# Mutating a minibinder against an integron gene cassette protein

The target was a bacterial integron gene cassette protein, possibly a single domain of it. Its site was a largely helical surface mixing hydrophobic and charged side chains, met mainly by helices 1 and 4 of a 94-residue minibinder. No binder was made or assayed; all structures and binding effects were computed.

Target sequence: MLHNNKSKTRKHMDPIQEYVSSVMKHAKLADLPDDLRSGIQDQLTVLAYRRIGVLVVTELGEKNSGEFMQLIERNPAEMDHVAINEFLTKHIDRFDVKLQEALGSLAADFIQKLHGAVR

Starting binder: MEEQKDFLAKMILIFFYMGYLALILIAERDGDYEAVKEIVDEFKKKHGEIYEEVKKIIEKMDEEELEEMKEEALKYAANNDDELDKIAKIIAGA

In silico complex, binder last:
């Protein structure tokens, strides 16, 4: 074993992934088997970014959406969420509030579906 | 009119990219840089195909149809009912 456990145990999560993790703890899902829990967290993270996409398109309008698209296409392998967040914060009024509302809506929808399915 | 078509095509690409961005960030979190490369390559391959396909579809649309497609795309992206229902059923079966 030439490398340590960095690649397996290291958790550098962006803020959206951290939010989804906290939603899962609130829904009492932290104790699911690790691979199931991780898979659900990843699926919810993808859905969260889709909801952010809706917010972005709605708030940036035609011109700024084009500029945003150019930003995210420039270096997809090196895309850092800090650059994206800086762009969105500069061009969307009260972005933090609107982002929390969008993520909160996703969390509420998930919890509602979970309660319906678990009975 | 041509601005509306261009915006709609870009809007759909933004939704597509946001899904890929999430997958890239997840793979980076896990240190799976082979997966990062594969996801980036898939995005590059499909991005142009999706853009051209969307432009062909919307090129035939009038203004009312464009507005309807824009509204439906936004509703679809914001409403993840099928995906959330599937996730909830997996949890309930565990």
């Amino acid at each position: 074993m030439l490398h340590n456990n960095k690649s397996k145990t290291r958790k550098h999560m962006d803020p959206i992934q951290e939010y989804v993790s906290s939603v899962m703890k609130h829904a009492k899902l932290a104790d699911l088997p690790d691979d199931l829990r991780s898979g659900i967290q990843d699926q919810l993270t993808v859905l969260a970014y889709r909801r952010i996409g809706v917010l972005v398109v709605t708030e940036l309008g035609e011109k700024n959406s084009g500029e945003f698209m150019q930003l995210i296409e420039r270096n997809p392998a090196e895309m850092d969420h800090v650059a994206i967040n800086e762009f969105l914060t500069k061009h969307i009024d009260r972005f933090d509030v609107k982002l929390q509302e969008a993520l909160g809506s996703l969390a509420a929808d998930f919890i509602q579906k979970l309660h319906g399915a678990v009975r | 009119m041509e601005e509306q078509k261009d915006f709609l095509a870009k809007m759909i690409l933004i939704f597509f990219y946001m899904g890929y961005l999430a997958l890239i960030l997840i793979a980076e979190r896990d240190g799976d840089y082979e997966a990062v490369k594969e996801i980036v390559d898939e995005f590059k391959k499909k991005h142009g195909e999706i853009y051209e396909e969307v432009k062909k579809i919307i090129e035939k649309m009038d203004e009312e149809e464009l507005e309807e497609m824009k509204e439906e795309a936004l509703k679809y992206a914001a409403n993840n009912d099928d995906e959330l229902d599937k996730i909830a059923k997996i949890i309930a079966g565990a």

Each step mutated the incumbent, the best design so far, and was compared with it. Residues belong to the binder unless identified as the target's.

## 1. F7N, L13M and Y20F

The F7N/L13M/Y20F variant was predicted to bind much less strongly than the incumbent, and had no reliable pose. In helix 1, Phe7 had covered target Val57, Gly61, Glu62 and Ser65, Leu13 had met target Met69, and Tyr20 had lacked a stable partner. Small, polar asparagine may have replaced the Phe7 ring poorly.

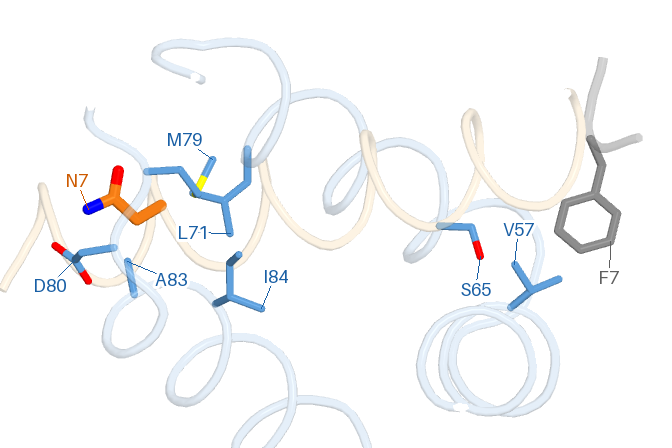
F7N (old side chain gray, new orange) overlaid on the earlier pose, with target residues in blue, including Val57 and Ser65. Each close-up shows one of several predicted models, with close polar atoms joined by dashes; only those that persist from model to model count as bonds in the text.

## 2. A77D and D81K

With A77D and D81K in place, predicted binding fell sharply, leaving no dependable pose. Ala77 in helix 3 had grazed target Arg50, Arg51 and Val54. Asp81 in helix 4 had formed a salt bridge with target Lys113, which a lysine could be expected to repel.

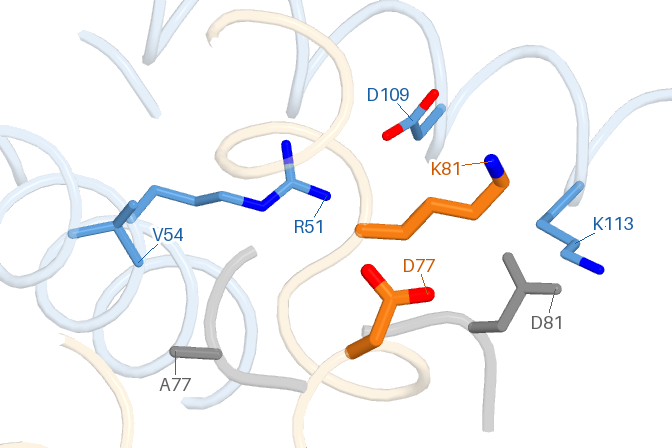
A77D and D81K overlaid on the earlier pose, with target Arg51, Val54, Asp109 and Lys113.

## 3. I26A and D30R

I26A with D30R was flagged for a predicted loss of affinity. Ile26 had rested on target Asp42 and Thr45, whereas alanine only brushed target Gln17 and Asp42. Arg30 gained a salt bridge to target Asp42, perhaps too little to offset the lost packing.

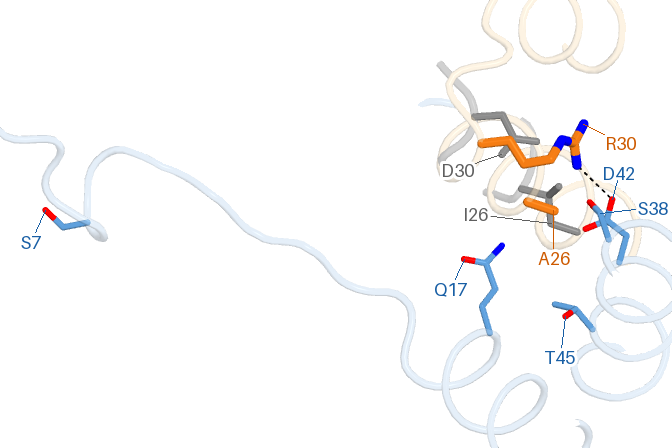
I26A and D30R with target Gln17, Asp42 and Thr45.

## 4. D81E and A92L

The computed verdict on D81E with A92L was greatly reduced binding, with no trustworthy pose. Glutamate retained the charge that had paired with target Lys113 but was longer, while leucine added bulk where Ala92 had met target Ala117. The contacts did not identify the cause.

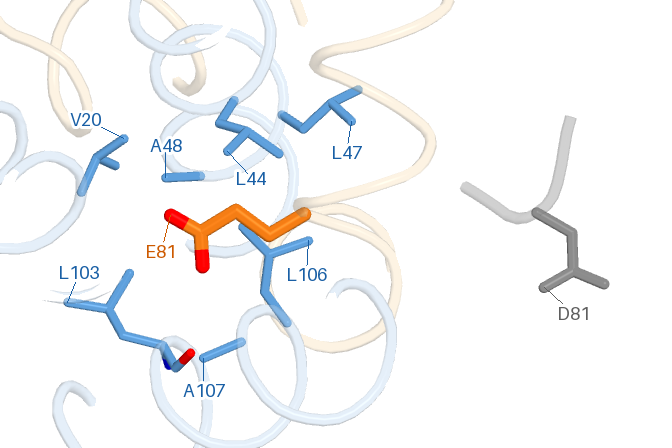
D81E overlaid on the earlier pose, with target Leu44, Leu47 and Leu106.

## 5. F7W and M11K

Modelled binding for the F7W/M11K variant seemed far weaker than the incumbent's. Trp7 kept target Gly61, Glu62 and Ser65 but lost Val57. Lys11 still touched that target valine, though its charge probably suited the spot less than methionine had.

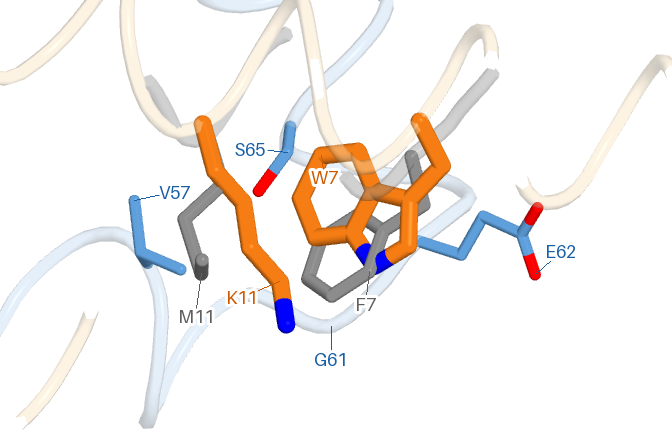
F7W and M11K with target Val57, Gly61, Glu62 and Ser65.

## 6. L23K and R29F

The L23K/R29F variant was predicted to bind less strongly than the incumbent. The pose changed: Phe29 lay against target Leu47, Leu106 and Phe110, previously covered by helix 4, and Lys23 hydrogen-bonded to target Gln43. Arg29's hydrogen bond to target Gln17 and salt bridge to target Asp42, now gone, may have helped orient the binder.

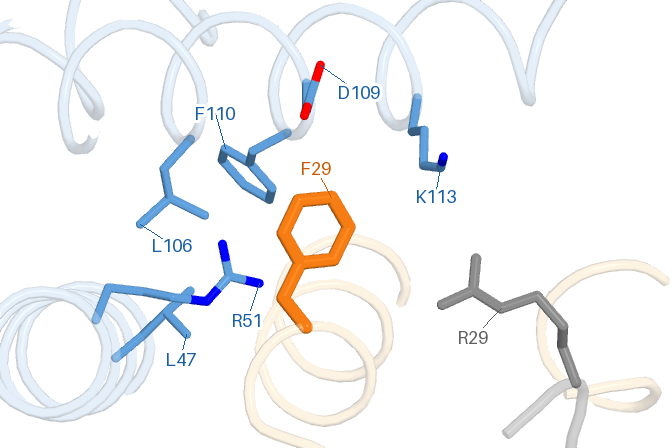
R29F, with the old binder overlaid on the new pose, beside target Leu47, Leu106 and Phe110.

## 7. L84W and D85S

With L84W and D85S, predicted binding dropped steeply and no credible pose emerged. Leu84 had sat among target Leu47, Leu106, Asp109, Phe110 and Lys113, possibly too tight a space for tryptophan. Serine also removed a negative charge beside target Lys113.

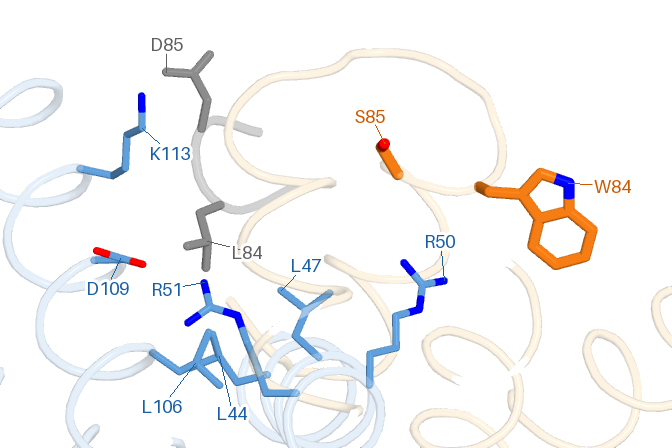
L84W and D85S overlaid on the earlier pose, with target Leu47, Leu106 and Lys113.

## 8. Y17F and R29D

Y17F with R29D was flagged for a large predicted affinity loss, and the pose was unresolved. Phenylalanine preserved the ring that had touched target Ile72. Aspartate reversed the charge facing target Asp42, making repulsion a plausible cause.

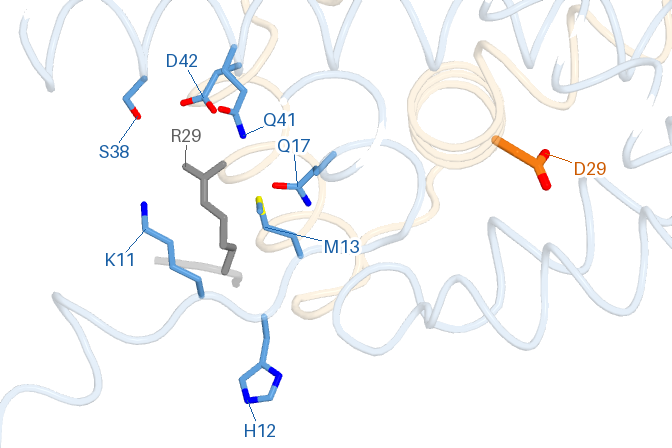
R29D overlaid on the earlier pose, with target Gln17 and Asp42.

## 9. L21F and L23V

The predicted verdict on L21F with L23V was much weaker binding, without a reliable pose. Leu21 had contacted target Tyr49 and Met79, while Leu23 had only skimmed target Val46. A rigid ring may have fitted poorly at 21, but the cause remained unclear.

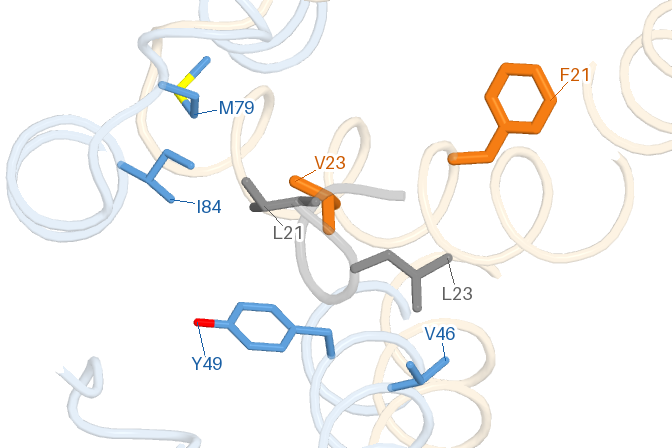
L21F and L23V overlaid on the earlier pose, with target Val46, Tyr49 and Met79.

## 10. M18F and L21R

Predicted binding strength for M18F with L21R was higher than the incumbent's. Phe18 kept methionine's contacts with target Tyr49, Ile52 and Gly53 and added Val56 and Phe68, apparently filling this hydrophobic patch better. Arg21 stayed on target Tyr49 and traded Met79 for a hydrogen bond to target His81. Both mutations were carried forward, their contributions unseparated.

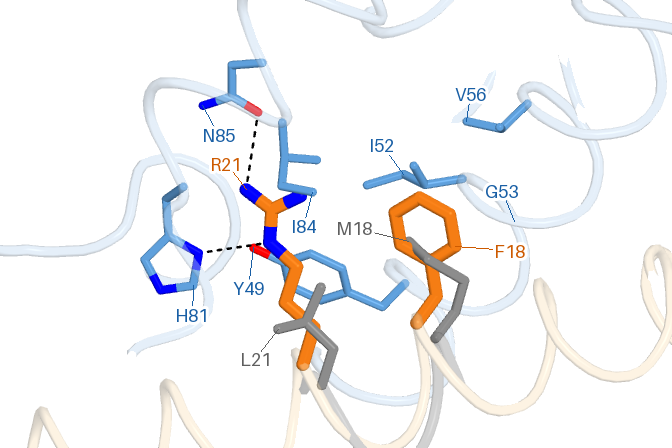
M18F and L21R with target Tyr49, Ile52, Val56 and His81.

## 11. F43W and L74A

The F43W/L74A variant was expected to bind less strongly than the incumbent. Phe43 in helix 2 had leaned on target Pro76, which tryptophan scarcely reached. Ala74 gave up leucine's light contacts with target Val54, Val57 and Thr58. Both suggested looser packing.

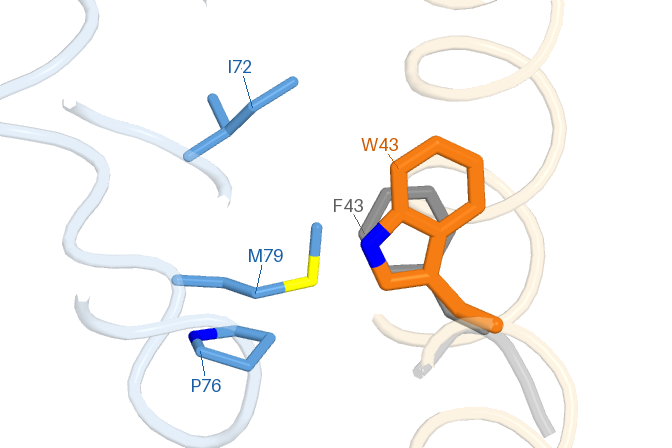
F43W with target Ile72, Pro76 and Met79.

## 12. Y17N and R21I

With Y17N and R21I in place, computed binding fell markedly. Asn17 retained target Ile72 but exchanged Phe68 for Met69, placing an amide on a hydrophobic surface. Ile21 touched target Tyr49 and Met79 but could not hydrogen-bond to His81. Either change could have been responsible.

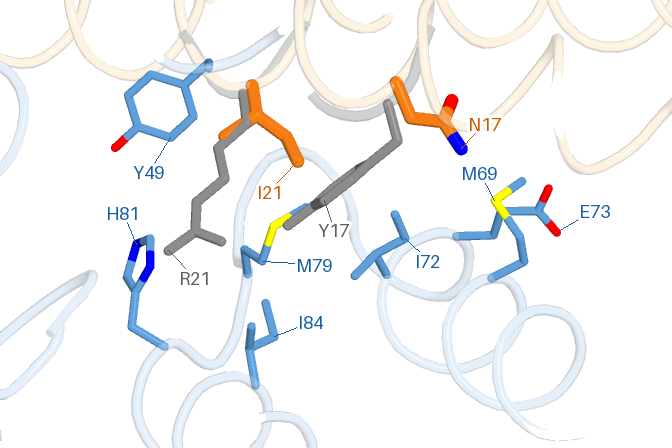
R21I and Y17N with target Tyr49, Met69, Ile72 and His81.

## 13. L74E, A88N and A92G

L74E, A88N and A92G together were flagged for a severe predicted affinity loss, with no dependable pose. Glutamate put charge near target Val54 and Val57, and asparagine may have crowded target Lys113 and Leu114. Glycine removed the methyl facing target Ala117 and may have loosened helix 4.

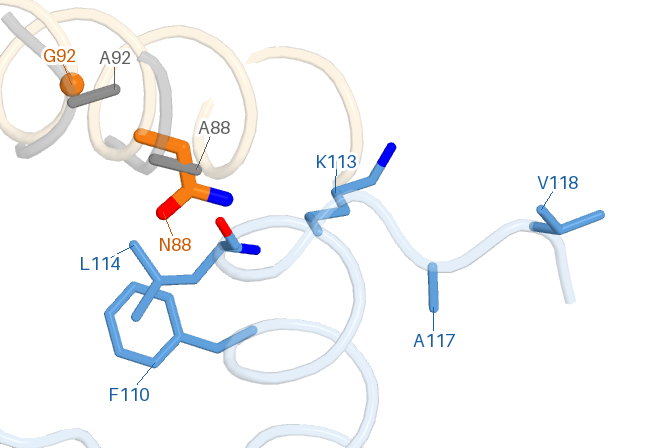
A88N and A92G with target Lys113, Leu114 and Ala117.

## 14. L23R, D30R and I87L

The computed verdict on L23R, D30R and I87L was improved binding. Arg23 had no stable target partner. Arg30 paired with target Asp42, as in step 3, but now with Ile26 intact. Leu87 added target Leu44 to isoleucine's contacts with Ile40, Gln43 and Phe110. Charge pairing and packing may both have helped, and all three mutations were kept.

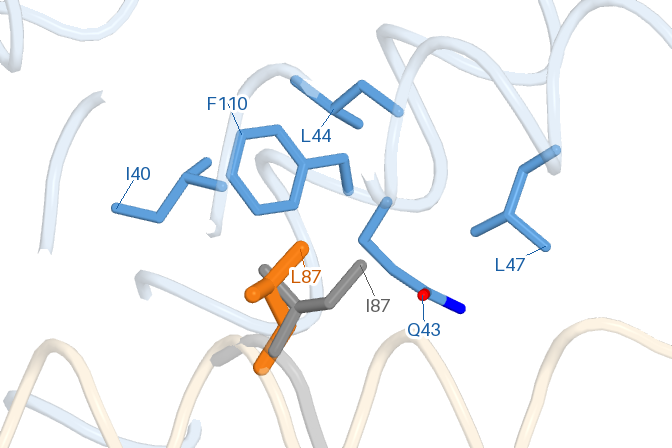
I87L with target Ile40, Gln43, Leu44 and Phe110.

## 15. F15L, Y17D and E83Q

Modelled binding for F15L/Y17D/E83Q appeared far below the incumbent's. Leu15 preserved contacts with target Gly53, Val54 and Val57. Asp17 retained target Ile72 but lost Phe68, Met79 and Ile84, and Gln83 lost the salt bridge to target Arg50. These last two mutations seemed the likelier causes.

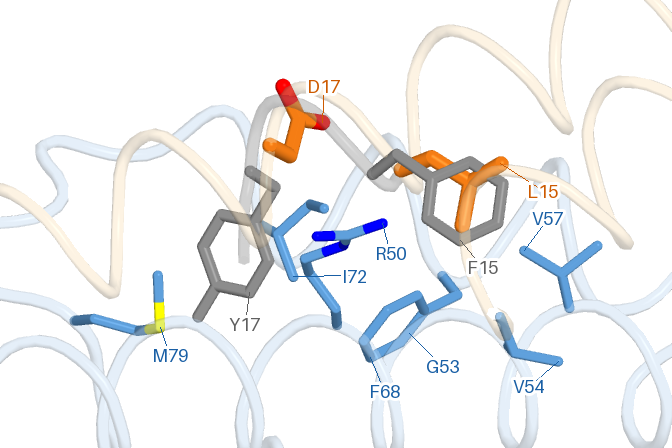
F15L and Y17D with target Val54, Val57, Phe68 and Ile72.

## 16. Y17V and A92I

The Y17V/A92I variant was predicted to bind less strongly than the incumbent. Val17 met target Met69 and Ile72, apparently too short to reach Phe68, Met79 and Ile84 as tyrosine had. Ile92 added target Val118 to its Ala117 contact, without a net benefit for the pair.

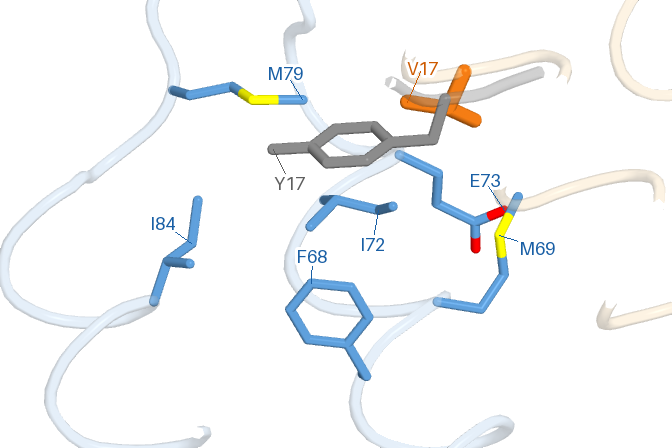
Y17V with target Phe68, Met69, Ile72 and Met79.

## 17. F7M and F18H

With F7M and F18H, predicted binding fell substantially. Met7 kept target Glu62 and Ser65 but lost Gly61. His18 touched the same residues as phenylalanine, so contacts alone explained little; burying a polar ring against target Ile52, Val56 and Phe68 may have been costly.

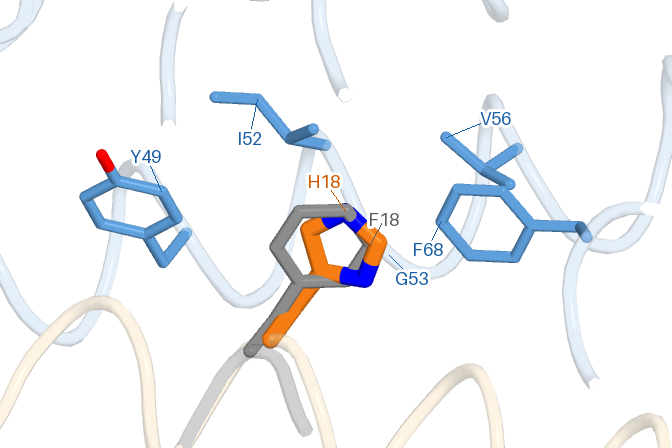
F18H with target Tyr49, Ile52, Val56 and Phe68.

## 18. F18S and L87M

F18S with L87M was flagged for a large predicted drop in affinity. Met87 retained all of leucine's partners. Ser18 kept only target Tyr49, abandoning Ile52, Gly53, Val56 and Phe68, and this emptied patch was the more probable cause.

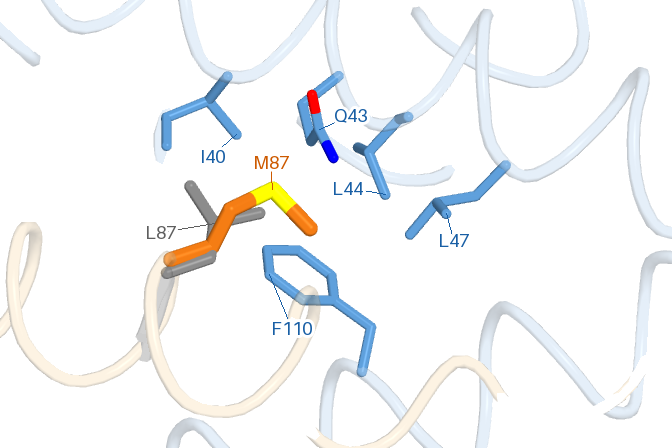
L87M with target Ile40, Gln43, Leu44 and Phe110.

## 19. K10N and L25S

The predicted verdict on K10N with L25S was improved binding. Asn10 stayed on target Met69 and exchanged Gly66 for Ser65. Leu25 had lain against target Asp14, Ile16 and Thr45; serine instead hydrogen-bonded to target Asp14 and Gln17, suggesting that a hydroxyl suited this polar edge. Both mutations were retained.

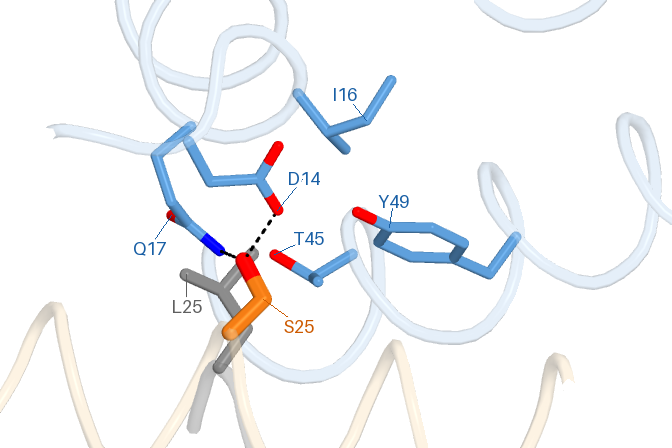
L25S with target Asp14, Ile16, Gln17 and Thr45.

## The resulting design

The best design carried K10N, M18F, L21R, L23R, L25S, D30R and I87L. It was predicted to bind far better than the starting binder, through a confidently modelled interface.

Final binder: MEEQKDFLANMILIFFYFGYRARISIAERRGDYEAVKEIVDEFKKKHGEIYEEVKKIIEKMDEEELEEMKEEALKYAANNDDELDKLAKIIAGA

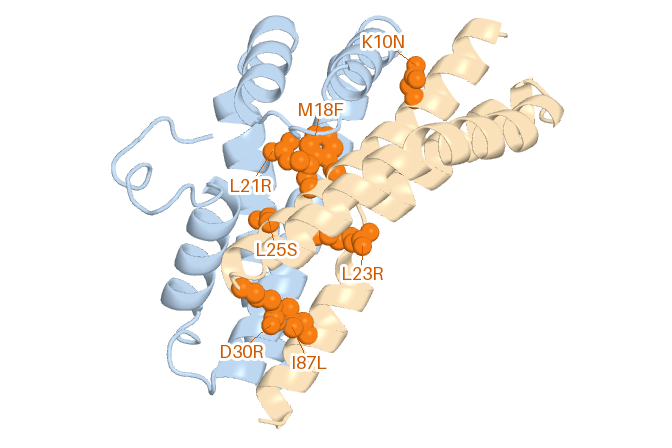
The final complex, with the target pale blue, the binder pale orange and side chains differing from the start as orange spheres.

Because every step combined mutations, preferences at individual positions were inferences. In helix 1, the predictions favored a hydrophobic face: Phe7, Met11, Ile14 and Phe15 around target Val57, Tyr17 on target Phe68, Ile72 and Met79, and Phe18 between target Tyr49 and Phe68. Further along, they favored polar partners: Arg21 for target His81, Ser25 for target Asp14 and Gln17, and Arg29 and Arg30 for target Asp42, with Ile26 packed alongside.

In helix 4, they favored aliphatic Leu84, Leu87 and Ile91 around target Phe110, flanked by acidic Asp81 and Glu83 facing target Lys113 and Arg50. They disfavored variants with small or polar residues at 17 or 18, replacements for Phe7, tryptophan at 84, or reversed charges at 29 or 81.